# Nanobody substitutions against ribosome-binding factor RbfA

The target is 30S ribosome-binding factor RbfA from an unclassified Hydrogenobaculum.

Target sequence: MSKQKDMLKRTIEKEVANILVKDIENIPGFVTVNGVLLSEDGKNVLISISVLEKDKEDAVLKRLQSARDYIRHLLAKRIKTKSLPKIDFVVSKED

Starting nanobody, numbered sequentially along the chain: DVQLVESGGGLVNPGGSLRLSCAASGRTSRIFAMGWFRQAPGKEREFVVAINRIGDTKDAVSLEGRFTISRDNAKNTVYLQINSLRPEDTAVYYCASMEKFGDEVSDDEEDYDYWGQGTLVTVSS

A model of the two together, with the target as the first chain:
Amino acid sequence: MSKQKDMLKRTIEKEVANILVKDIENIPGFVTVNGVLLSEDGKNVLISISVLEKDKEDAVLKRLQSARDYIRHLLAKRIKTKSLPKIDFVVSKED
Amino acid sequence: DVQLVESGGGLVNPGGSLRLSCAASGRTSRIFAMGWFRQAPGKEREFVVAINRIGDTKDAVSLEGRFTISRDNAKNTVYLQINSLRPEDTAVYYCASMEKFGDEVSDDEEDYDYWGQGTLVTVSS
Repeated sequence: MSKQKDMLKRTIEKEVANILVKDIENIPGFVTVNGVLLSEDGKNVLISISVLEKDKEDAVLKRLQSARDYIRHLLAKRIKTKSLPKIDFVVSKED
Repeated sequence: DVQLVESGGGLVNPGGSLRLSCAASGRTSRIFAMGWFRQAPGKEREFVVAINRIGDTKDAVSLEGRFTISRDNAKNTVYLQINSLRPEDTAVYYCASMEKFGDEVSDDEEDYDYWGQGTLVTVSS
């Protein structure tokens, strides 16, 4: 596993966490970013989140998925790569 | 709680093809990966193939690539395309889902949290 891939994962994790706090309105629960997975081909990224209010997990996921293009746009300004991965979210079983 | 419903099983001639579907419902927000297992008469259940939310797959090497998984993210549905069917492929095919987030798609049935009822595939001899 390359150091560059690990550094990209950490950068995505930090920047998405900041975007969710500062730039995404009307998230219906308290969200923490727990981890990031890059696909083998590097074209997709999966962001693991936890939601404090367990009954709001589906609503939070739906809100974040509706904002995927906007989050990807904001992330592109922060990450200096020619090929920004597509973004998706999953709720973590573990914190 | 996640409910998994398989469909598409049936009787097929050797050399033919079949497409199985598995639709997930309920609390699908936690599904990290979905996969297929099978159990032939008198045998233990074995891993076939699985896929995570971002398209990485794991295949059972012994099945020589005749089993292809795909997913439809919008419908929380996975498909199993089975090609070049042999009598040995006769089995009940089970869909399963996995919540454990991680770098690799698991081929271990103990990592899968929810299971469907199974769909029977019979390849005539």

Nothing here was tested experimentally; all structures and binding outcomes are computed predictions.

## 1. F32A + K100T + F101L

In the starting binder, the first incumbent, Phe32 (CDR1) rests on target Leu37 and Leu46. In CDR3, Lys100 has no lasting contact, while Phe101 covers target Gly35, Val36, Leu37, Leu46, Ser48 and Val90. The calculation strongly disfavors the mutant and yields no reliable complex. Shrinking both aromatics may leave the target's leucines poorly covered.

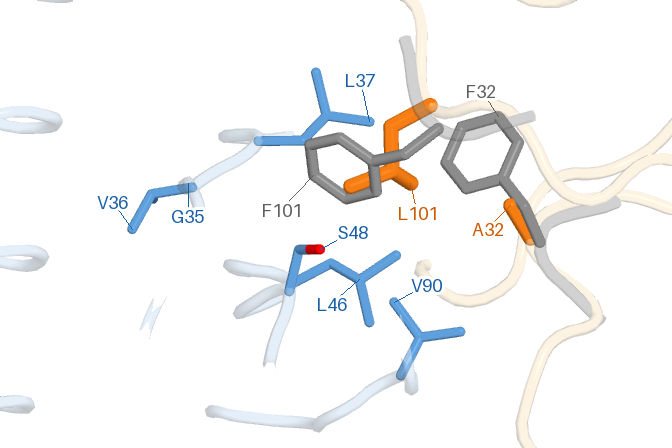
F101L and F32A near target Leu37, Leu46 and Val90, with old side chains gray, new ones orange and target residues blue. In every panel, a dashed line is a polar contact in that particular model; the description keeps to bonds found in a majority of the models.

## 2. G26K + S29Y + R30Y

In CDR1, Gly26 grazes target Asp58. Ser29 hydrogen-bonds to Asp58, packs against it, Leu61 and Val91, and pairs backbones with Val91. Arg30 forms a salt bridge with target Glu57 and touches Val91, close to the like-charged Lys54.

Predicted affinity is essentially unchanged, and the incumbent stays. Tyr29 keeps Leu61 and the backbone pairing, Tyr30 hydrogen-bonds to Glu57 and still touches Val91, and Lys26 is free. Binder Arg53 gains a salt bridge with target Asp88, so gains may offset losses.

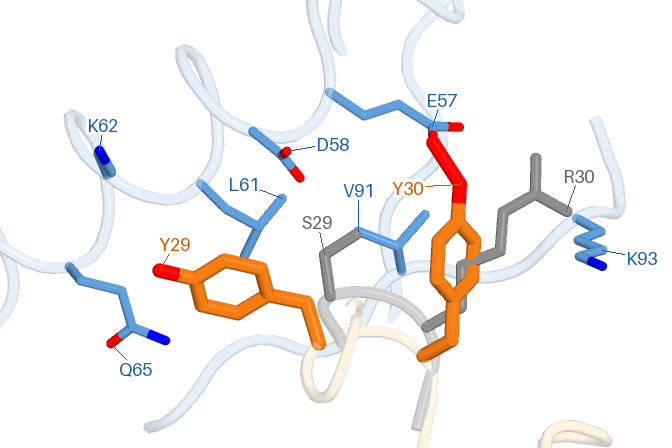
S29Y and R30Y beside target Glu57, Asp58, Leu61 and Val91.

## 3. G102S

Binder Gly102 (CDR3) only brushes target Leu37. The substitution is predicted to be harmless but brings no gain, and is not kept. Serine makes the same marginal contact.

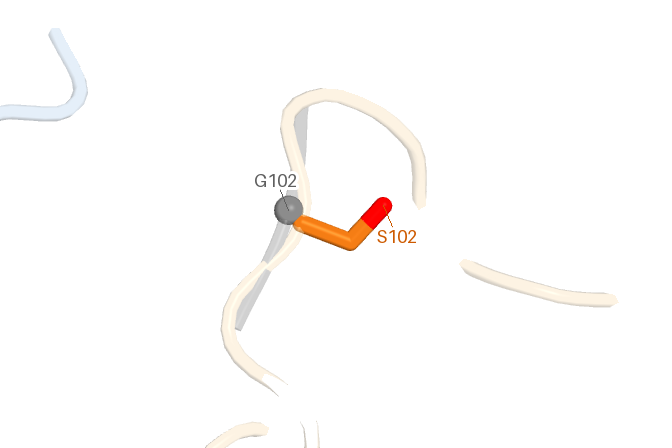
G102S, with no target residue near enough to draw.

## 4. R30M + I31H + F32W

Binder Arg30 pairs with target Glu57, Ile31 skims Val90, and Phe32 lies on Leu37 and Leu46. Computed binding goes down sharply, and the mutant cannot be placed reliably. Methionine cannot form the salt bridge and tryptophan may crowd the leucines, but these effects are not separated.

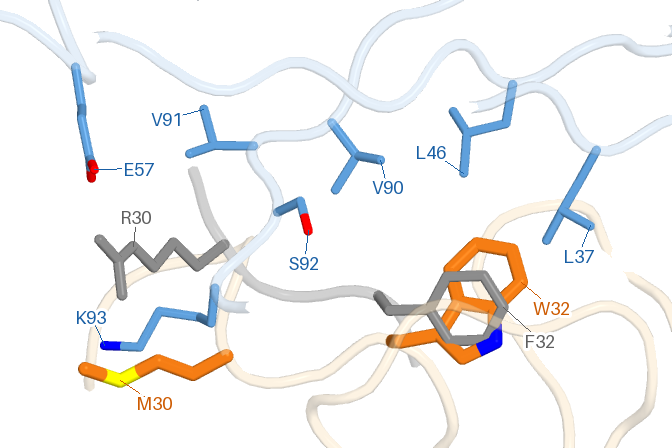
F32W and R30M near target Leu37, Leu46, Glu57 and Val91.

## 5. S29L + F101M + D113Q

Binder Ser29 sits among target Asp58, Leu61 and Val91, Phe101 covers the strands around Leu37, and Asp113 (CDR3) has no regular partner. Predicted affinity decreases greatly, with no dependable binding mode. Leucine may fit poorly at 29, although size alone cannot explain this, since tyrosine was tolerated in mutant 2.

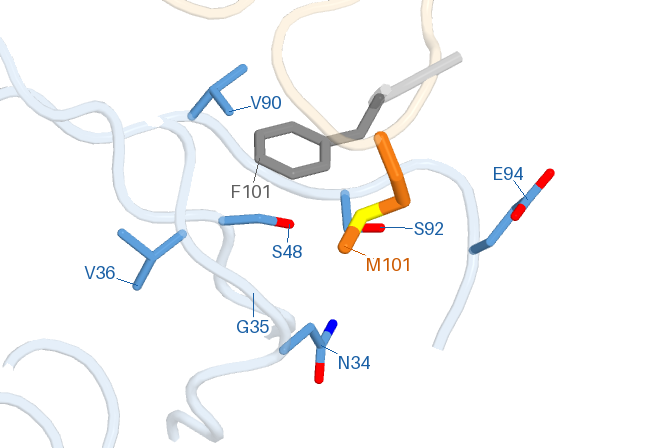
F101M, laid onto the incumbent's pose, near target Gly35, Val36, Ser48 and Val90.

## 6. R30W + I54M + D56F

Binder Arg30 bridges to target Glu57. In CDR2, Ile54 packs against target Leu37, Ser39, Asn44, Val45 and Leu46. Asp56 touches target Ser39 and Glu40 and hydrogen-bonds to the Glu40 backbone despite their like charges.

The combination is predicted to be very harmful, and no credible complex emerges. Losing polar contacts in both loops while reshaping Ile54 is a plausible cause.

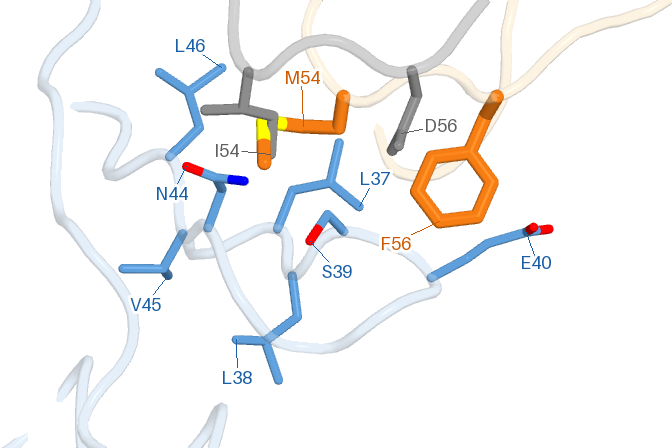
I54M and D56F near target Leu37, Ser39, Glu40 and Leu46.

## 7. F101V

Binder Phe101 spreads over the target strands, including Leu37, Leu46 and Val90. Computed binding holds level, and the incumbent remains. Valine only just reaches target Ser48, Val90 and Ser92, while binder Asp103 now packs against Leu37. The ring appears dispensable despite its broad contact, perhaps because Asp103 partly compensates.

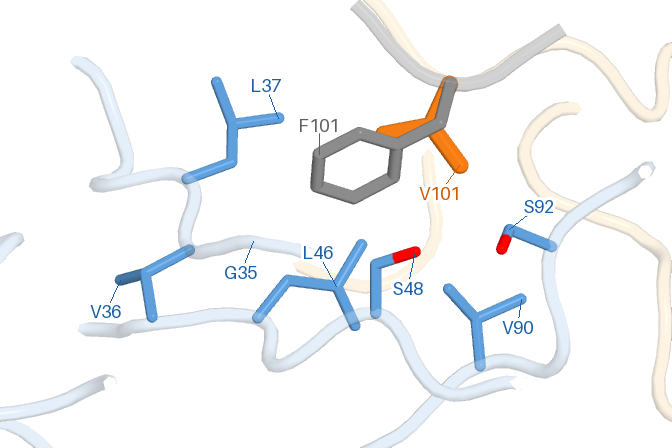
F101V near target Leu37, Leu46, Ser48 and Val90.

## 8. R27E + F101Q + D113Q

Binder Arg27 (CDR1) forms a salt bridge with target Glu57, Phe101 lies across the strands, and Asp113 makes no steady contact. The calculation favors this mutant, which becomes the incumbent.

Glu27 merely grazes target Asp58, neither glutamine engages the target, and binder Asp103 again settles on Leu37. These contacts do not explain the gain, and no single substitution can be credited.

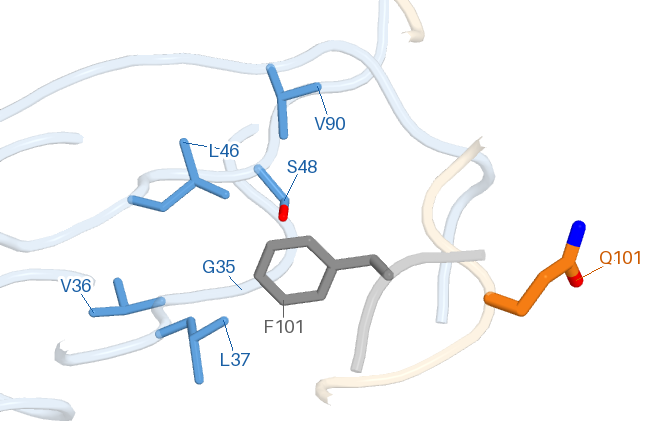
F101Q near target Val36, Leu37, Leu46 and Val90.

## 9. S29T + R30I + R53K

Binder Ser29 hydrogen-bonds to target Asp58 through side chain and backbone, and Arg30 pairs with Glu57. Arg53 (CDR2) lies on target Leu46 and Val90 and here bridges to Asp88. Predicted affinity decreases steeply.

Thr29 keeps its packing but loses the Asp58 hydrogen bonds, and Ile30 shifts to target Lys93. Lys53 exchanges Asp88 for the target Phe89 backbone. Losing these bonds to acidic residues together probably contributes.

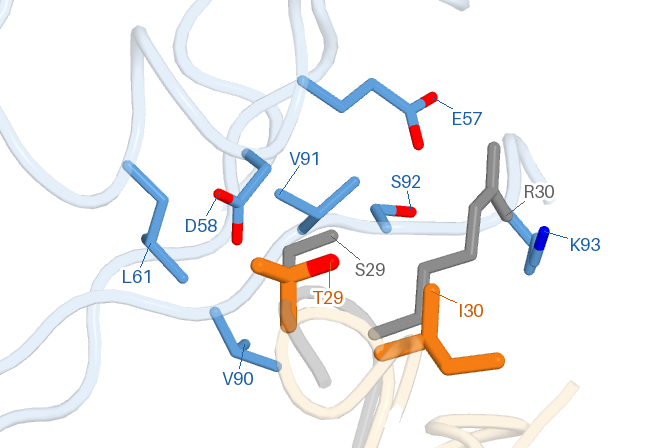
S29T and R30I near target Glu57, Asp58, Val91 and Lys93.

## 10. E27Y + R30I + D56Y

Binder Glu27 skims target Asp58, Arg30 holds Glu57, and Asp56 bonds to the Glu40 backbone. The mutant is strongly disfavored by the calculation.

Tyr27 hydrogen-bonds to Asp58 and reaches target Leu61, while Tyr56 bonds to the target Leu38 backbone. However, Ile30 retains only target Val91, and binder Arg53 and Ile54 lose some packing. The new contacts apparently cannot replace those lost.

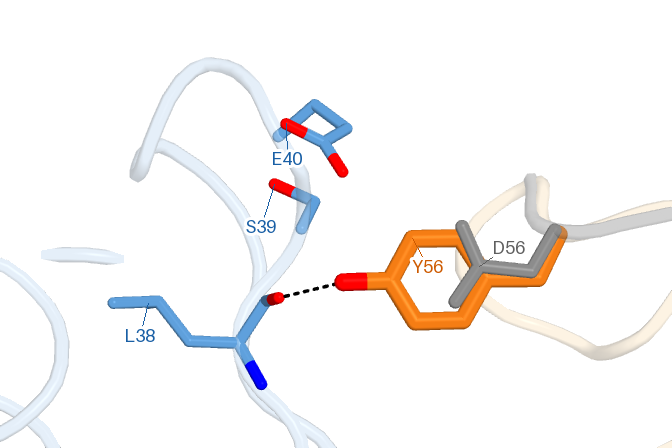
D56Y near target Leu38, Ser39 and Glu40, with the old binder laid onto the new pose.

## 11. F32W + I54L + D56A

Binder Phe32 and Ile54 share target Leu37 and Leu46, with Asp56 alongside at Ser39 and Glu40. Computed binding goes down heavily, and the placement becomes uncertain. Both hydrophobic replacements change shape, and alanine has no polar side chain, so the fit may suffer at several points.

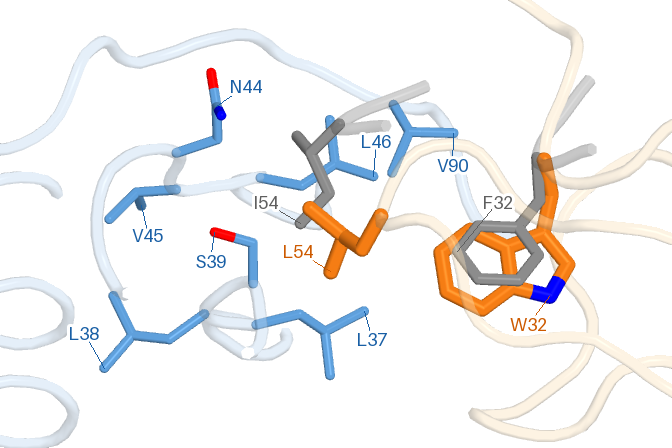
I54L and F32W near target Leu37, Val45, Leu46 and Val90.

## 12. E27R + Q101V + E104T

Binder Glu27 lightly touches target Asp58, while Gln101 and Glu104 (CDR3) have no persistent contacts. A large decrease in affinity is predicted.

Arg27 only brushes target Lys54 and Asp58, Val101 skims Val90 and Ser92, and Thr104 stays free. Binder Asp103 leaves target Leu37, but such small contact changes hardly explain the drop.

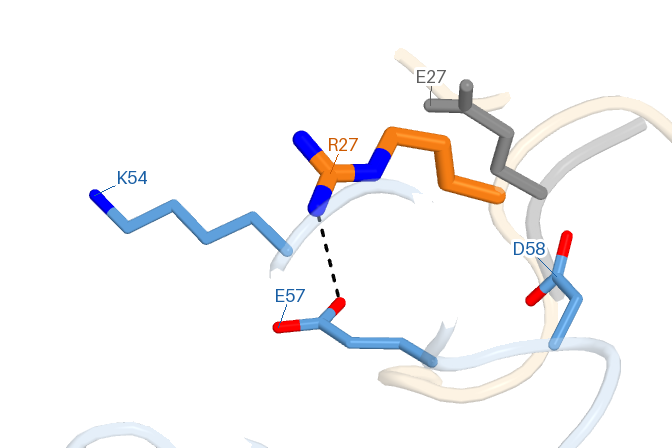
E27R near target Lys54, Glu57 and Asp58.

## 13. R30Y + I54L + D103P

Binder Arg30 pairs with target Glu57, Ile54 sits against Leu37 and Leu46, and Asp103 (CDR3) rests on Leu37. These substitutions are predicted to be severely harmful.

Tyr30 hydrogen-bonds to Glu57 and Leu54 remains well packed, but Pro103 scarcely reaches Leu37. Binder Ser29 loses target Leu61, and Arg53 loses Val90. Since Tyr30 was tolerated earlier, leucine's different branching or proline's rigid backbone is the likelier cause.

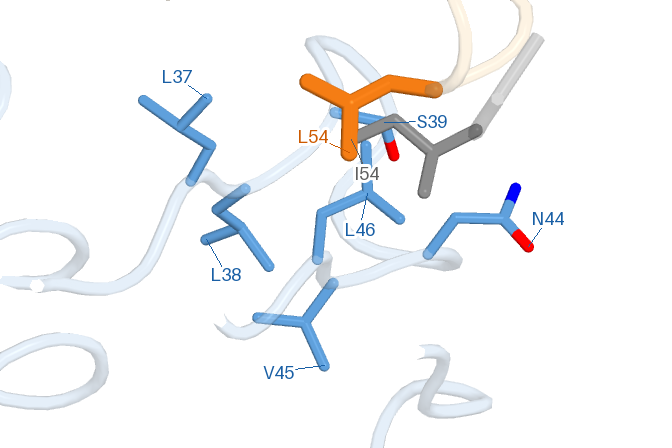
I54L against target Leu37, Leu38, Ser39, Val45 and Leu46.

## 14. S29A

Binder Ser29 lies between the target helix bearing Asp58 and Leu61 and the strand bearing Val91, with its hydroxyl bonded to Asp58. Predicted affinity increases, and the mutant becomes the incumbent.

Ala29 keeps the packing and the backbone hydrogen bonds to Asp58 and Val91, and also touches target Glu57. The hydroxyl is thus unnecessary; a methyl group probably nestles here without the cost of burying a polar group.

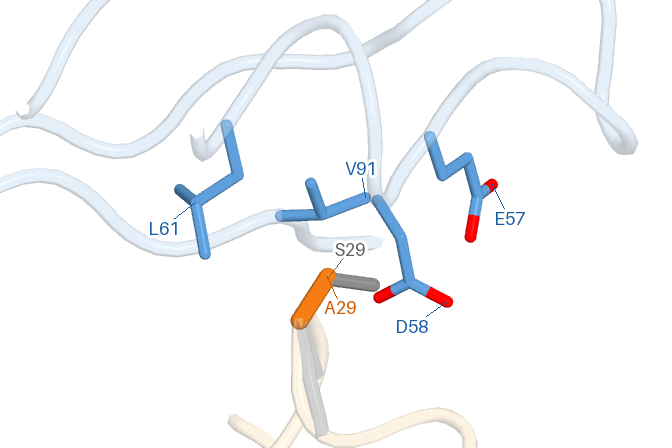
S29A among target Glu57, Asp58, Leu61 and Val91.

## 15. G102S

In this incumbent, binder Gly102 has no sustained target contact. Computed binding goes down substantially, in contrast to mutant 3.

Ser102 grazes target Leu37, binder Asp103 loses that leucine, and Ala29 loses its backbone bond to target Asp58. With Gln101 now adjacent, the loop may depend more on glycine's flexibility.

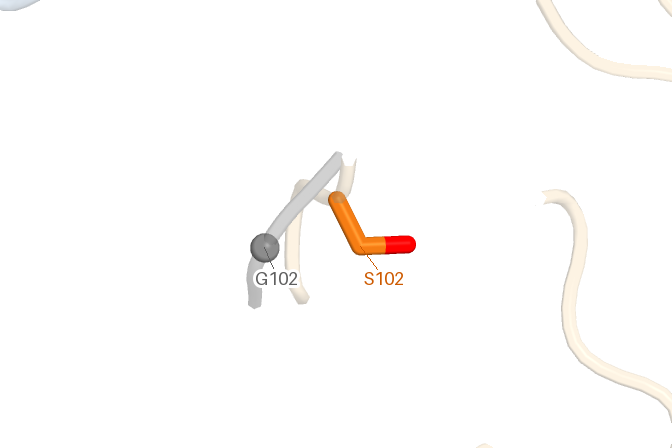
G102S, with no target residue within drawing range.

## 16. R30K

Binder Arg30 forms its salt bridge with target Glu57 and packs against Val91. The calculation disfavors lysine by a wide margin.

Lys30 makes neither contact, only skimming target Leu61 and Val90, and binder Ala29 loses both backbone hydrogen bonds. New contacts from binder Arg53 and Lys100 do not compensate. Positive charge is evidently insufficient: a long side chain with a flat, hydrogen-bonding end, as in arginine or tyrosine, may be needed to span Val91 and Glu57.

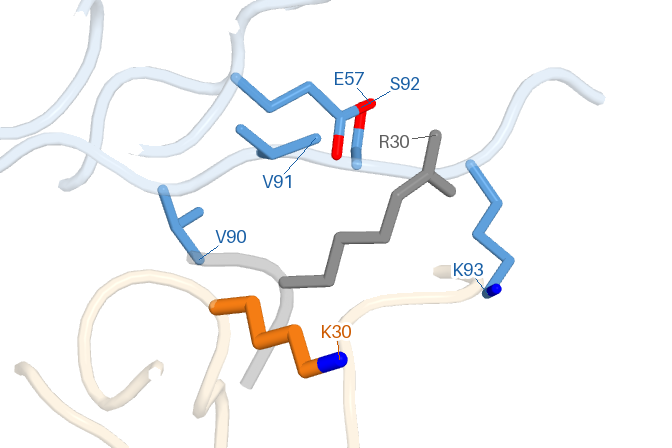
R30K near target Glu57, Val90 and Val91.

## 17. R53Q + I54L + D103F

Binder Arg53 lies on target Leu46 and Val90, Ile54 packs between Leu37 and Leu46, and Asp103 touches Leu37. Predicted affinity decreases sharply.

Gln53 loses Val90 but hydrogen-bonds to target Asp88 and the Phe89 backbone. Leu54 and Phe103 retain their predecessors' partners, while binder Asp56 loses target Ser39. The contacts offer little explanation, although every mutant carrying I54L fares badly.

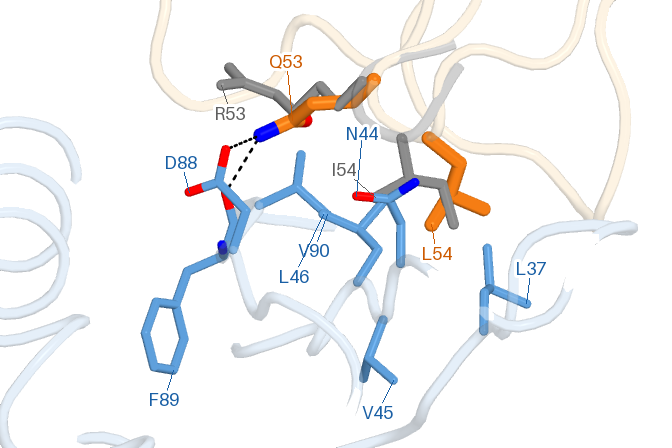
I54L and R53Q near target Leu37, Leu46, Asp88 and Val90.

## 18. E27R + V105I + E110D

Binder Glu27 grazes target Asp58, and Val105 and Glu110 (CDR3) have no stable contacts. The combination is predicted to be helpful and becomes the incumbent.

Arg27 forms a salt bridge with Asp58 and hydrogen-bonds to the target Lys54 backbone, while Ile105 and Asp110 remain free. Opposite charges plausibly help, but arginine is not tested alone, and its weak engagement in mutant 12 suggests that context matters.

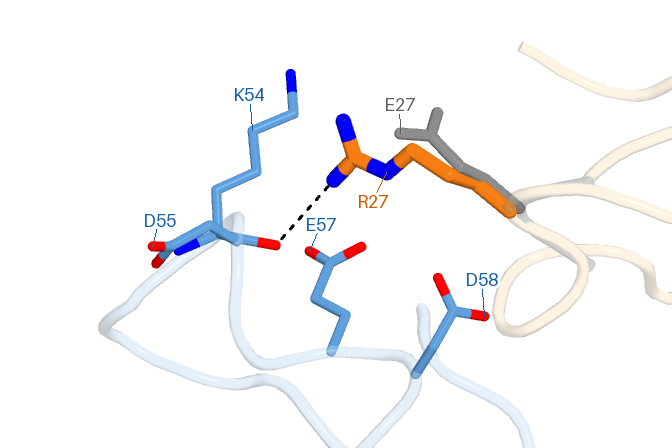
E27R near target Lys54, Asp55, Glu57 and Asp58.

## What the predictions favor against RbfA

Mutant 18 is the best design, with a confidently modelled interface and much higher predicted affinity than the start. It carries S29A + F101Q + V105I + E110D + D113Q, with position 27 restored to arginine.

Final nanobody: DVQLVESGGGLVNPGGSLRLSCAASGRTARIFAMGWFRQAPGKEREFVVAINRIGDTKDAVSLEGRFTISRDNAKNTVYLQINSLRPEDTAVYYCASMEKQGDEISDDEDDYQYWGQGTLVTVSS

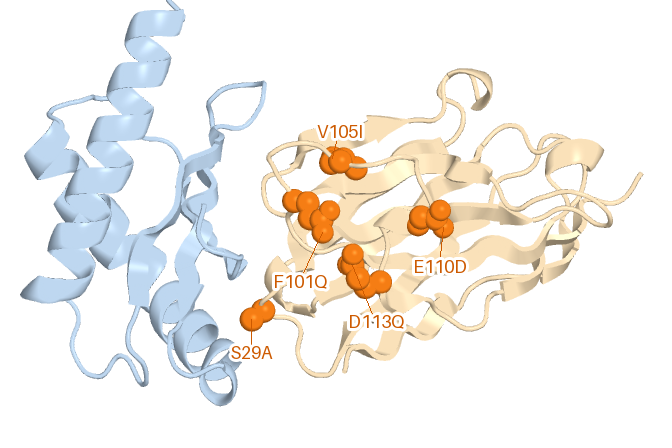
The final complex, with the target pale blue, the binder pale orange and side chains that differ from the start as orange spheres.

In CDR1, the predictions favor alanine at 29, its backbone bonded to target Asp58 and Val91, and arginine at 30, reaching Glu57. Single substitutions support both choices. Binder Arg27 can complement the acidic helix, although its benefit is less certain.

On the target's strands, the calculation favors keeping binder Phe32, Arg53 and Ile54, whose nonpolar surfaces together cover Leu37, Leu46 and Val90, with Asp56 bonded to the Glu40 backbone. Every mutant altering these binder positions is strongly disfavored, though each contains several substitutions.

In CDR3, position 101 needs no aromatic ring, and the favored designs retain Gly102, with Asp103 against target Leu37. The predictions argue against lysine at 30, serine at 102 in the later background, and reshaping several contacts around the target's leucines at once, even with chemically similar side chains.